Shaping a nanobody to a loop-lined site on an isochorismatase family protein

A binder to this clostridial isochorismatase family protein faces a site made mostly of loops, where greasy side chains lie among polar and acidic ones. It has to cover nonpolar surface without stranding charges or hydrogen-bonding groups away from water.

Target sequence: MKLLVIDMQKGLAIDELYDFDGFMKKVVRLINKARKNNVEVIYFQHDAGAGTGLSAGDEAFEIADRVAPKESEKVYVKTINSCFGNADFVGYLKRSGEKELMIVGLQTDFCIDATIKSAFEKGYKVFVPSGANTTFDNPLLSADKACKYFSEWIWQGSFADCVSFAAALKLLEHN

Starting nanobody: DVQLVESGGGLVQPGGSLRLSCAASESKIILGEIAWYRQGPGEQRELVAVINWLGGLFYADSVKGRFTISRDNAKNMVYLLMSNLRPEDTAVYYCNRVDKQPWGQGTQVTVSS

Predicted starting complex, target first:
Amino acid sequence: MKLLVIDMQKGLAIDELYDFDGFMKKVVRLINKARKNNVEVIYFQHDAGAGTGLSAGDEAFEIADRVAPKESEKVYVKTINSCFGNADFVGYLKRSGEKELMIVGLQTDFCIDATIKSAFEKGYKVFVPSGANTTFDNPLLSADKACKYFSEWIWQGSFADCVSFAAALKLLEHN
Amino acid sequence: DVQLVESGGGLVQPGGSLRLSCAASESKIILGEIAWYRQGPGEQRELVAVINWLGGLFYADSVKGRFTISRDNAKNMVYLLMSNLRPEDTAVYYCNRVDKQPWGQGTQVTVSS
Repeated sequence: MKLLVIDMQKGLAIDELYDFDGFMKKVVRLINKARKNNVEVIYFQHDAGAGTGLSAGDEAFEIADRVAPKESEKVYVKTINSCFGNADFVGYLKRSGEKELMIVGLQTDFCIDATIKSAFEKGYKVFVPSGANTTFDNPLLSADKACKYFSEWIWQGSFADCVSFAAALKLLEHN
Repeated sequence: DVQLVESGGGLVQPGGSLRLSCAASESKIILGEIAWYRQGPGEQRELVAVINWLGGLFYADSVKGRFTISRDNAKNMVYLLMSNLRPEDTAVYYCNRVDKQPWGQGTQVTVSS
């Protein structure tokens, strides 16, 4: 199993996110559990382009200190919503022979959703820990309803195994 | 505490066009959703359009096909291009981040023959 930590960047991991404190604590605990049990942790940063404030060289682009990668851990940059848009990541994942992914980070209804669906189409088994992805309110749904809609109505049974946080920790122990 | 300042309103004839501007006061843009709202005389404020940096766009049904929201990231600006304007588009227009409270003064758009 590999743990994918998606777009946990200073400009995105902000306190306007639904359940920000709970979300951050859960992501930190999953990362620490993965490291303790030799589950590879892979990071992604979204680059929105020069001049956007979320591009290489901007403070907002940097991964948040609370979830910072270790020097030995891989960090990929992406310019589209799906992490599978990064060819180096796709090639690495194929060479590794790994078929199970745990996906955490930002945002539920954008990069997380796109990555889950891409991983499913490519034949990966996807685990999604409860409370380990979040988003902002949008004009159609509050953020809490958006998180529930994607996990309970869209992903579960069709694209991913949406597991309790406790079950996610156990999965990282037995991998 | 990013402040957003609206401009570009005015008097225009039906069928005309205006471009509204929304300027952020900070040099670092806060990544999130920027929305245009409007409030007509004696009406409740209504959502008009939303844009975010991930490509999410939303338009109210009353303005679909006539209004275009866009973002110039280099200038830290959000725009609302209003085309084929109608008298019912007469309102004070506000830009704000979704779920943020202090409203600006807005910019008046008046569509009158």

Numbering runs sequentially along each chain, with no antibody scheme. All structures and effects here are computed by a prediction model, and none is measured.

At the outset, the binder's CDR2 residue W53 lies against target L12, H46, A48 and L54, while the binder's own L54 meets target F110. Binder L47, V50 and F58 gather around target P139, and binder K100 forms a salt bridge with target E16. Each step mutates the binder and is compared with the incumbent, the best design so far.

Step 1 is N52S, at a CDR2 asparagine that grazes target F110. Predicted binding is unchanged, and the starting design stays. Serine makes the same light contact, suggesting that the amide is dispensable here.

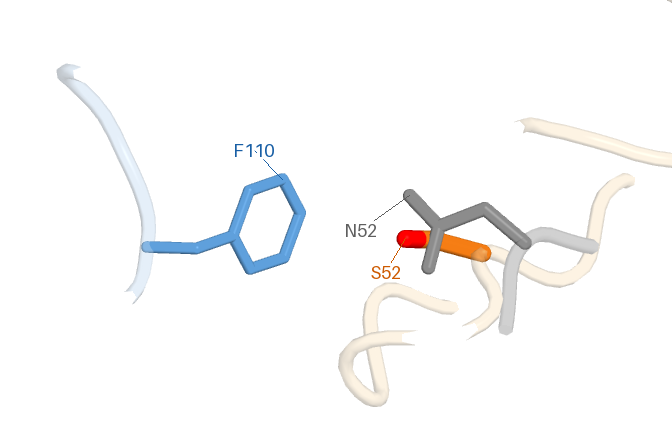
N52S beside target F110, with the old side chain gray, the new one orange and target residues blue. These views use one predicted model apiece and draw its polar contacts as dashes; the text follows the consensus of the predictions, so the two can differ.

Step 2, I30F, replaces a CDR1 isoleucine that has no consistent target contact. Predicted binding is improved, and this becomes the incumbent. The ring settles against target L12, G53 and L54, probably burying nonpolar surface that isoleucine misses. Binder N73 also gains a hydrogen bond to the backbone of target A48.

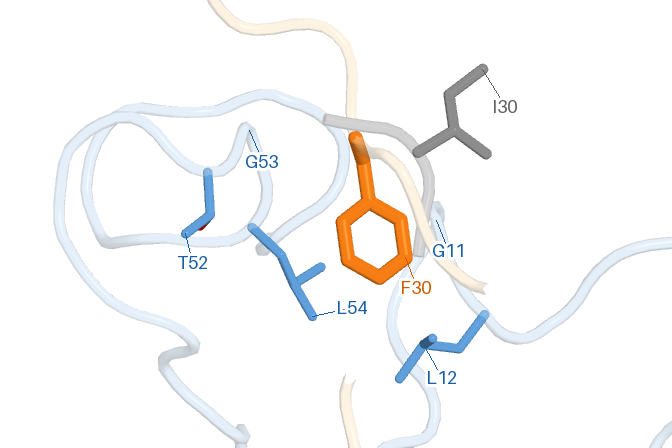
I30F with target G11, L12, T52, G53 and L54, the old binder overlaid on the new pose.

Step 3 makes K28Y in CDR1, where the lysine brushes target G53 and D58. The mutation is computed to be unfavorable and is dropped. Tyrosine only skims target T52 and G53, while binder F30 loses its grip on target L12, G53 and L54. The new ring may disturb how the loop presents F30.

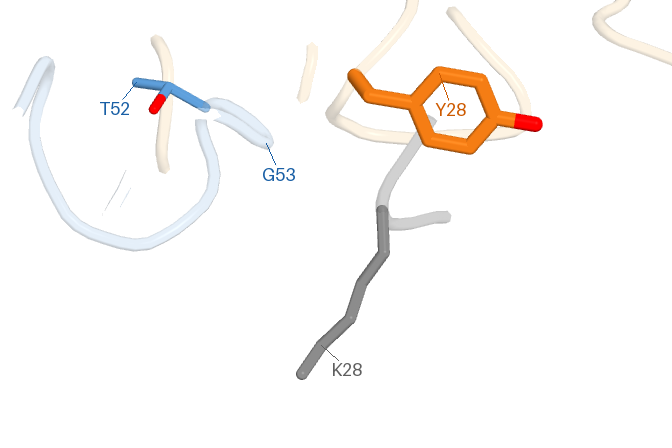
K28Y with target T52 and G53, the old binder overlaid on the new pose.

Step 4, F30M, exchanges the ring lying on target L12, G53 and L54 for a flexible chain. This is predicted to weaken binding, so F30 stays. Methionine finds no lasting contact, and the hydrogen bond from binder N73 disappears. Since isoleucine also fails to engage, a broad, rigid ring seems to matter beyond hydrophobicity alone.

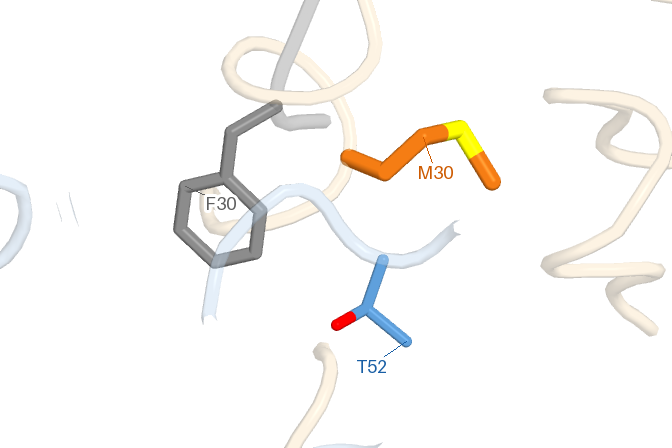
F30M with target T52, the old binder overlaid on the new pose.

Step 5 is G56P, at a CDR2 glycine just within reach of target F110. It is predicted to be severely damaging and is discarded. The model cannot place this variant reliably, so there are no contacts to interpret. Proline restricts the backbone and removes an amide hydrogen, either of which could distort the loop.

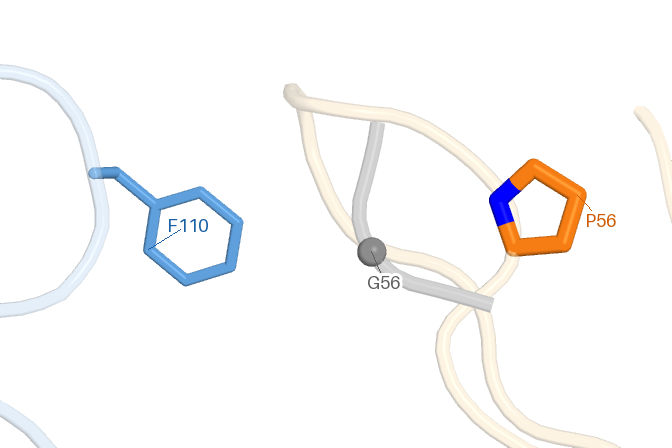
G56P with target F110, the variant overlaid on the earlier design's pose.

Step 6, N52Y, alters the asparagine that in the incumbent rests against target F110. Predicted binding is greatly reduced, and N52 is retained. Again no trustworthy pose emerges. Given the earlier tolerance of serine, a shortage of room for tyrosine is a plausible explanation.

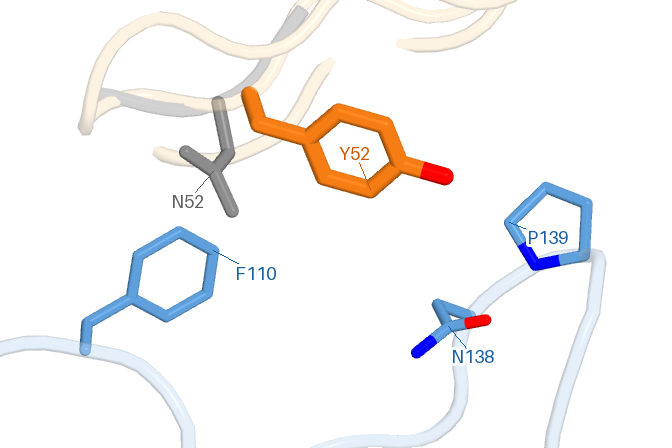
N52Y with target F110, N138 and P139.

Step 7 combines E33A/L54W. Binder E33, in CDR1, lightly touches target D137, and binder L54 sits against target F110 and C111. The pair is computed to be strongly unfavorable and is set aside. Alanine makes no contact. Tryptophan adds target H46, but binder N52, N73 and N76 lose interactions. Its bulk may displace the binder, although the loss of E33 could also be responsible.

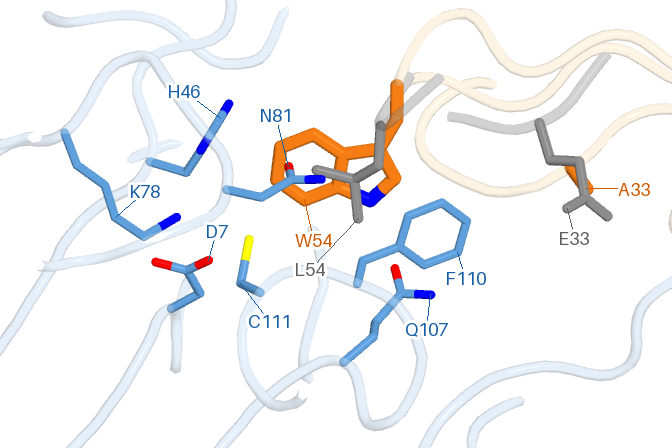
L54W and E33A with target D7, H46, K78, N81, Q107, F110 and C111.

Step 8, K100Y, replaces the CDR3 lysine paired with target E16. The mutation is predicted to be tolerated, without gain, so K100 remains. Tyrosine holds no steady contact, which implies that the salt bridge contributes little. Ion pairs near water often barely repay the cost of desolvating their charges.

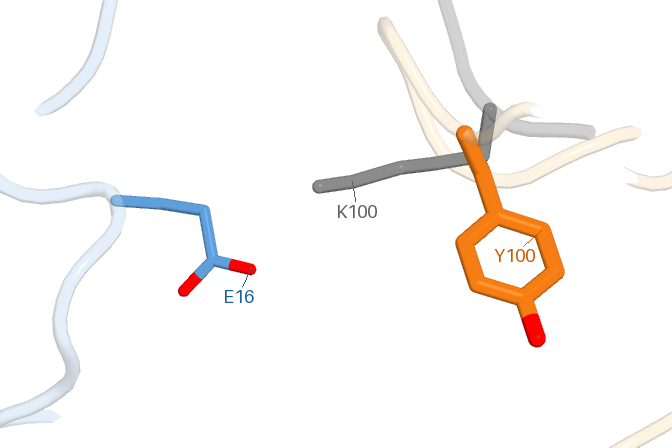
K100Y with target E16.

Step 9 makes I34A at the end of CDR1, where isoleucine has no regular contact with the target. It is expected to hurt binding badly and is rejected. Alanine makes no contact either, yet the pose shifts: binder F30 leaves target L12 and L54, and binder W53 leaves target H46. This position usually points into a nanobody's core, so I34 probably supports the loops from beneath.

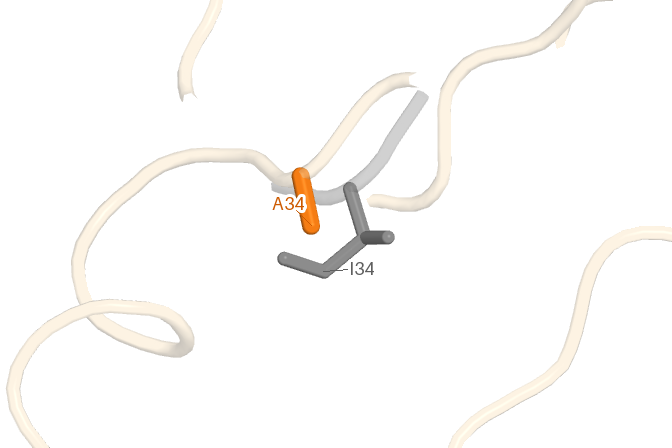
I34A, with no target residue close enough to be drawn.

Step 10 is R97H, at a CDR3 arginine on the fringe of target E16. Predicted binding is essentially unchanged, and the incumbent stands. Histidine does not engage the target, so this marginal approach of opposite charges appears to be worth little.

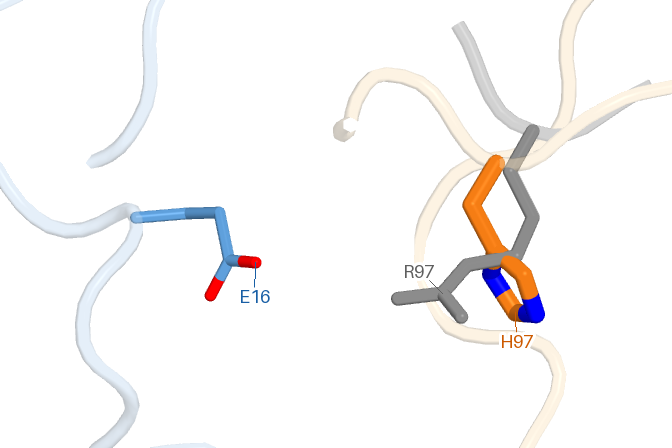
R97H with target E16.

Step 11, W53S, removes the indole that spans target L12, H46 and L54. This is predicted to weaken binding sharply, and W53 is kept. Serine hydrogen-bonds to target Q107 and touches F136, but gives up all three of those partners. A new hydrogen bond apparently cannot replace so much buried surface.

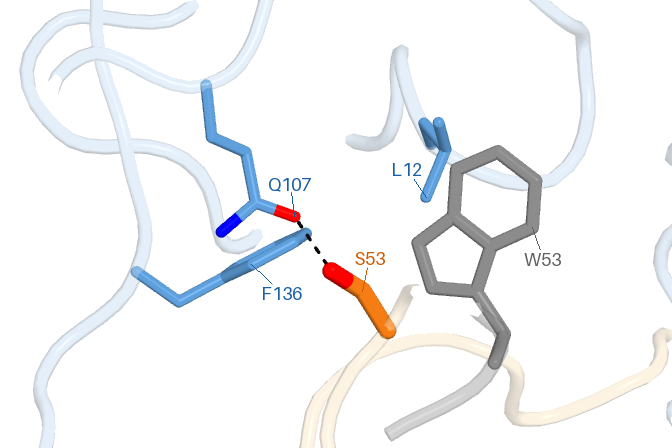
W53S with target L12, Q107 and F136, the old binder overlaid on the new pose.

Step 12 makes V98F in CDR3, where valine has no stable target contact. The mutation is predicted to be advantageous and is carried forward. Phenylalanine reaches target D137, N138 and P139, and binder K100 lies more closely against target E16. The larger side chain likely bridges a gap that valine leaves open.

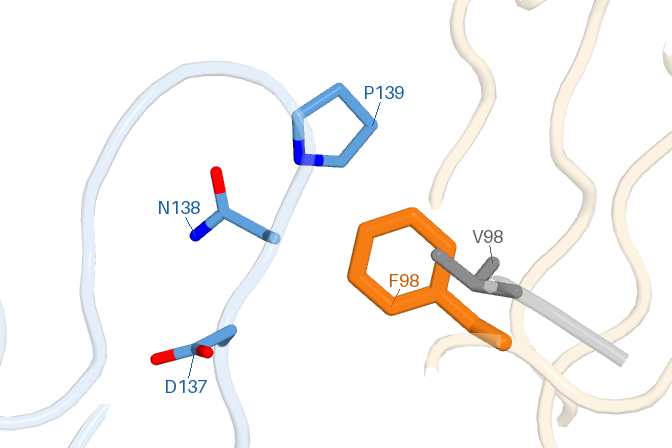
V98F with target D137, N138 and P139.

Step 13 pairs L31V/F98L. Binder L31, in CDR1, grazes target T52, while F98 covers target D137, N138 and P139. Predicted binding is about the same, so the incumbent holds. Valine makes no contact, leucine just brushes target D137, and binder R97 gains a salt bridge to target E16. Gains and losses may cancel, or position 98 may not strictly need a ring.

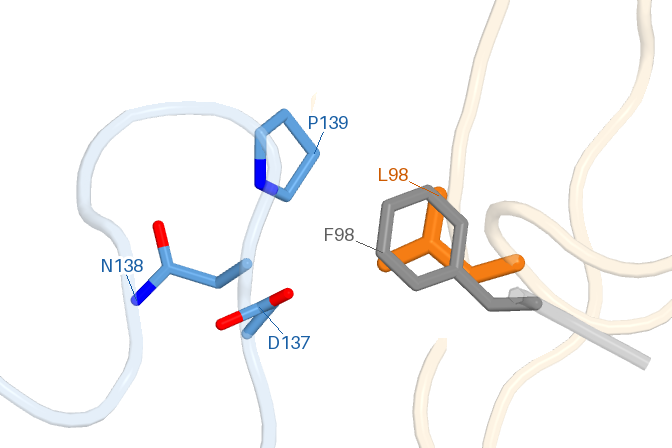
F98L with target D137, N138 and P139.

Step 14 is K28E/L54K. Binder K28 skims target G53, and binder L54 contacts target F110 and C111. Together they are predicted to be very damaging, and neither is kept. The glutamate lies near target D58. The new lysine hydrogen-bonds to target H46 and N81 and still meets F110, but approaches target K78. Each mutation thus brings like charges together, and either repulsion could account for the loss.

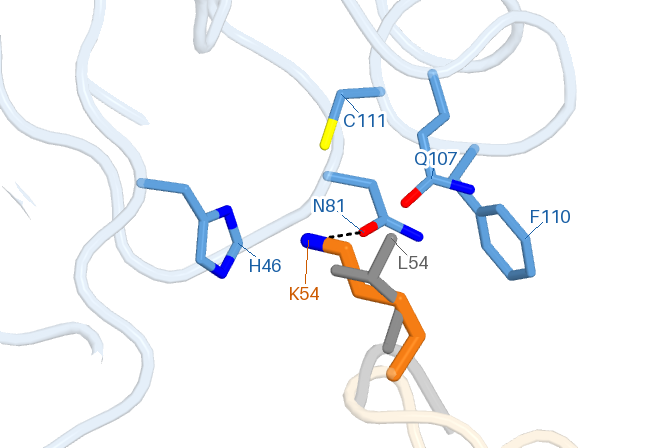
L54K with target H46, N81, Q107, F110 and C111.

Step 15, G32V/G56N, gives side chains to two glycines. G32, in CDR1, has no steady contact, and G56 is at the edge of target F110. The pair is predicted to strengthen binding and enters the incumbent. Valine meets target F136, and asparagine leans on F110 as binder N52 leaves it. Binder F30 extends to target A60, and F98 moves to target I14, E16 and F136. Fuller coverage of nonpolar surface is a likely reason, though neither mutation can be credited alone.

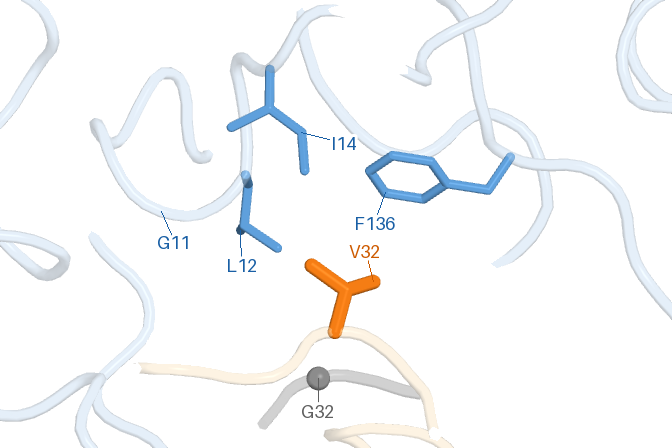
G32V with target G11, L12, I14 and F136.

Step 16 combines V32G/W53Y. Binder V32 touches target F136, while W53 covers target L12, H46, A48 and L54 and now hydrogen-bonds to Q107. Predicted binding is reduced, and the incumbent is retained. Tyrosine preserves all of these interactions except the one with A48. Glycine loses F136, and binder F98 detaches from target I14, E16 and F136. V32 may help seat F98, but the smaller ring could share the blame.

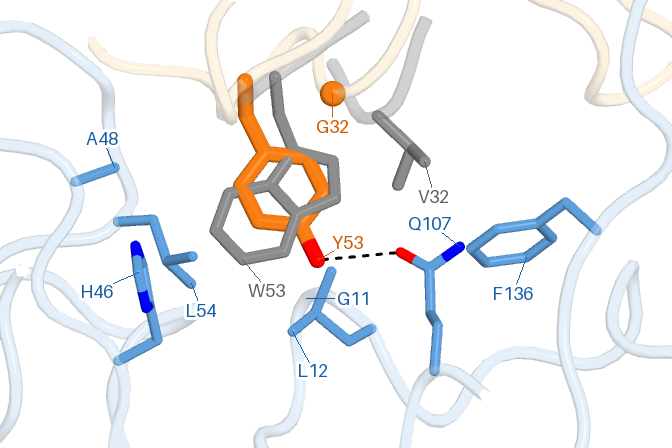
W53Y and V32G with target G11, L12, H46, A48, L54, Q107 and F136.

The best design overall comes from step 15 and carries I30F/G32V/G56N/V98F. Its predicted binding is greatly improved over the start, and its interface is modelled with confidence.

Final sequence: DVQLVESGGGLVQPGGSLRLSCAASESKIFLVEIAWYRQGPGEQRELVAVINWLGNLFYADSVKGRFTISRDNAKNMVYLLMSNLRPEDTAVYYCNRFDKQPWGQGTQVTVSS

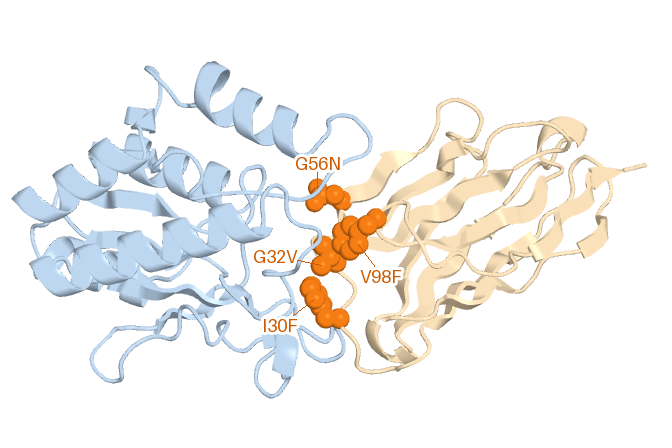
The final complex, with the target pale blue, the binder pale orange and side chains that differ from the start as orange spheres.

For this target, the predictions favor aromatic coverage of the patch around target L12 and L54, with phenylalanine at binder position 30 and tryptophan at 53. They also favor a hydrophobic residue larger than valine at 98, where phenylalanine ends up beside binder V32 on target F136. Binder L54 and N56 cover target F110, though the evidence for positions 32, 54 and 56 comes largely from paired mutations. Binder L47, V50 and F58 form a nonpolar seat for target P139 that is never mutated here.

The predictions also favor keeping I34 as a support and a small residue at 52, whereas the positive charges at 97 and 100 each look optional. They argue against tyrosine at 28 or 52, proline at 56, and trading the ring at 53 for a small polar group. More tentatively, they discourage extra bulk at binder 54 and like charges near target D58 or K78.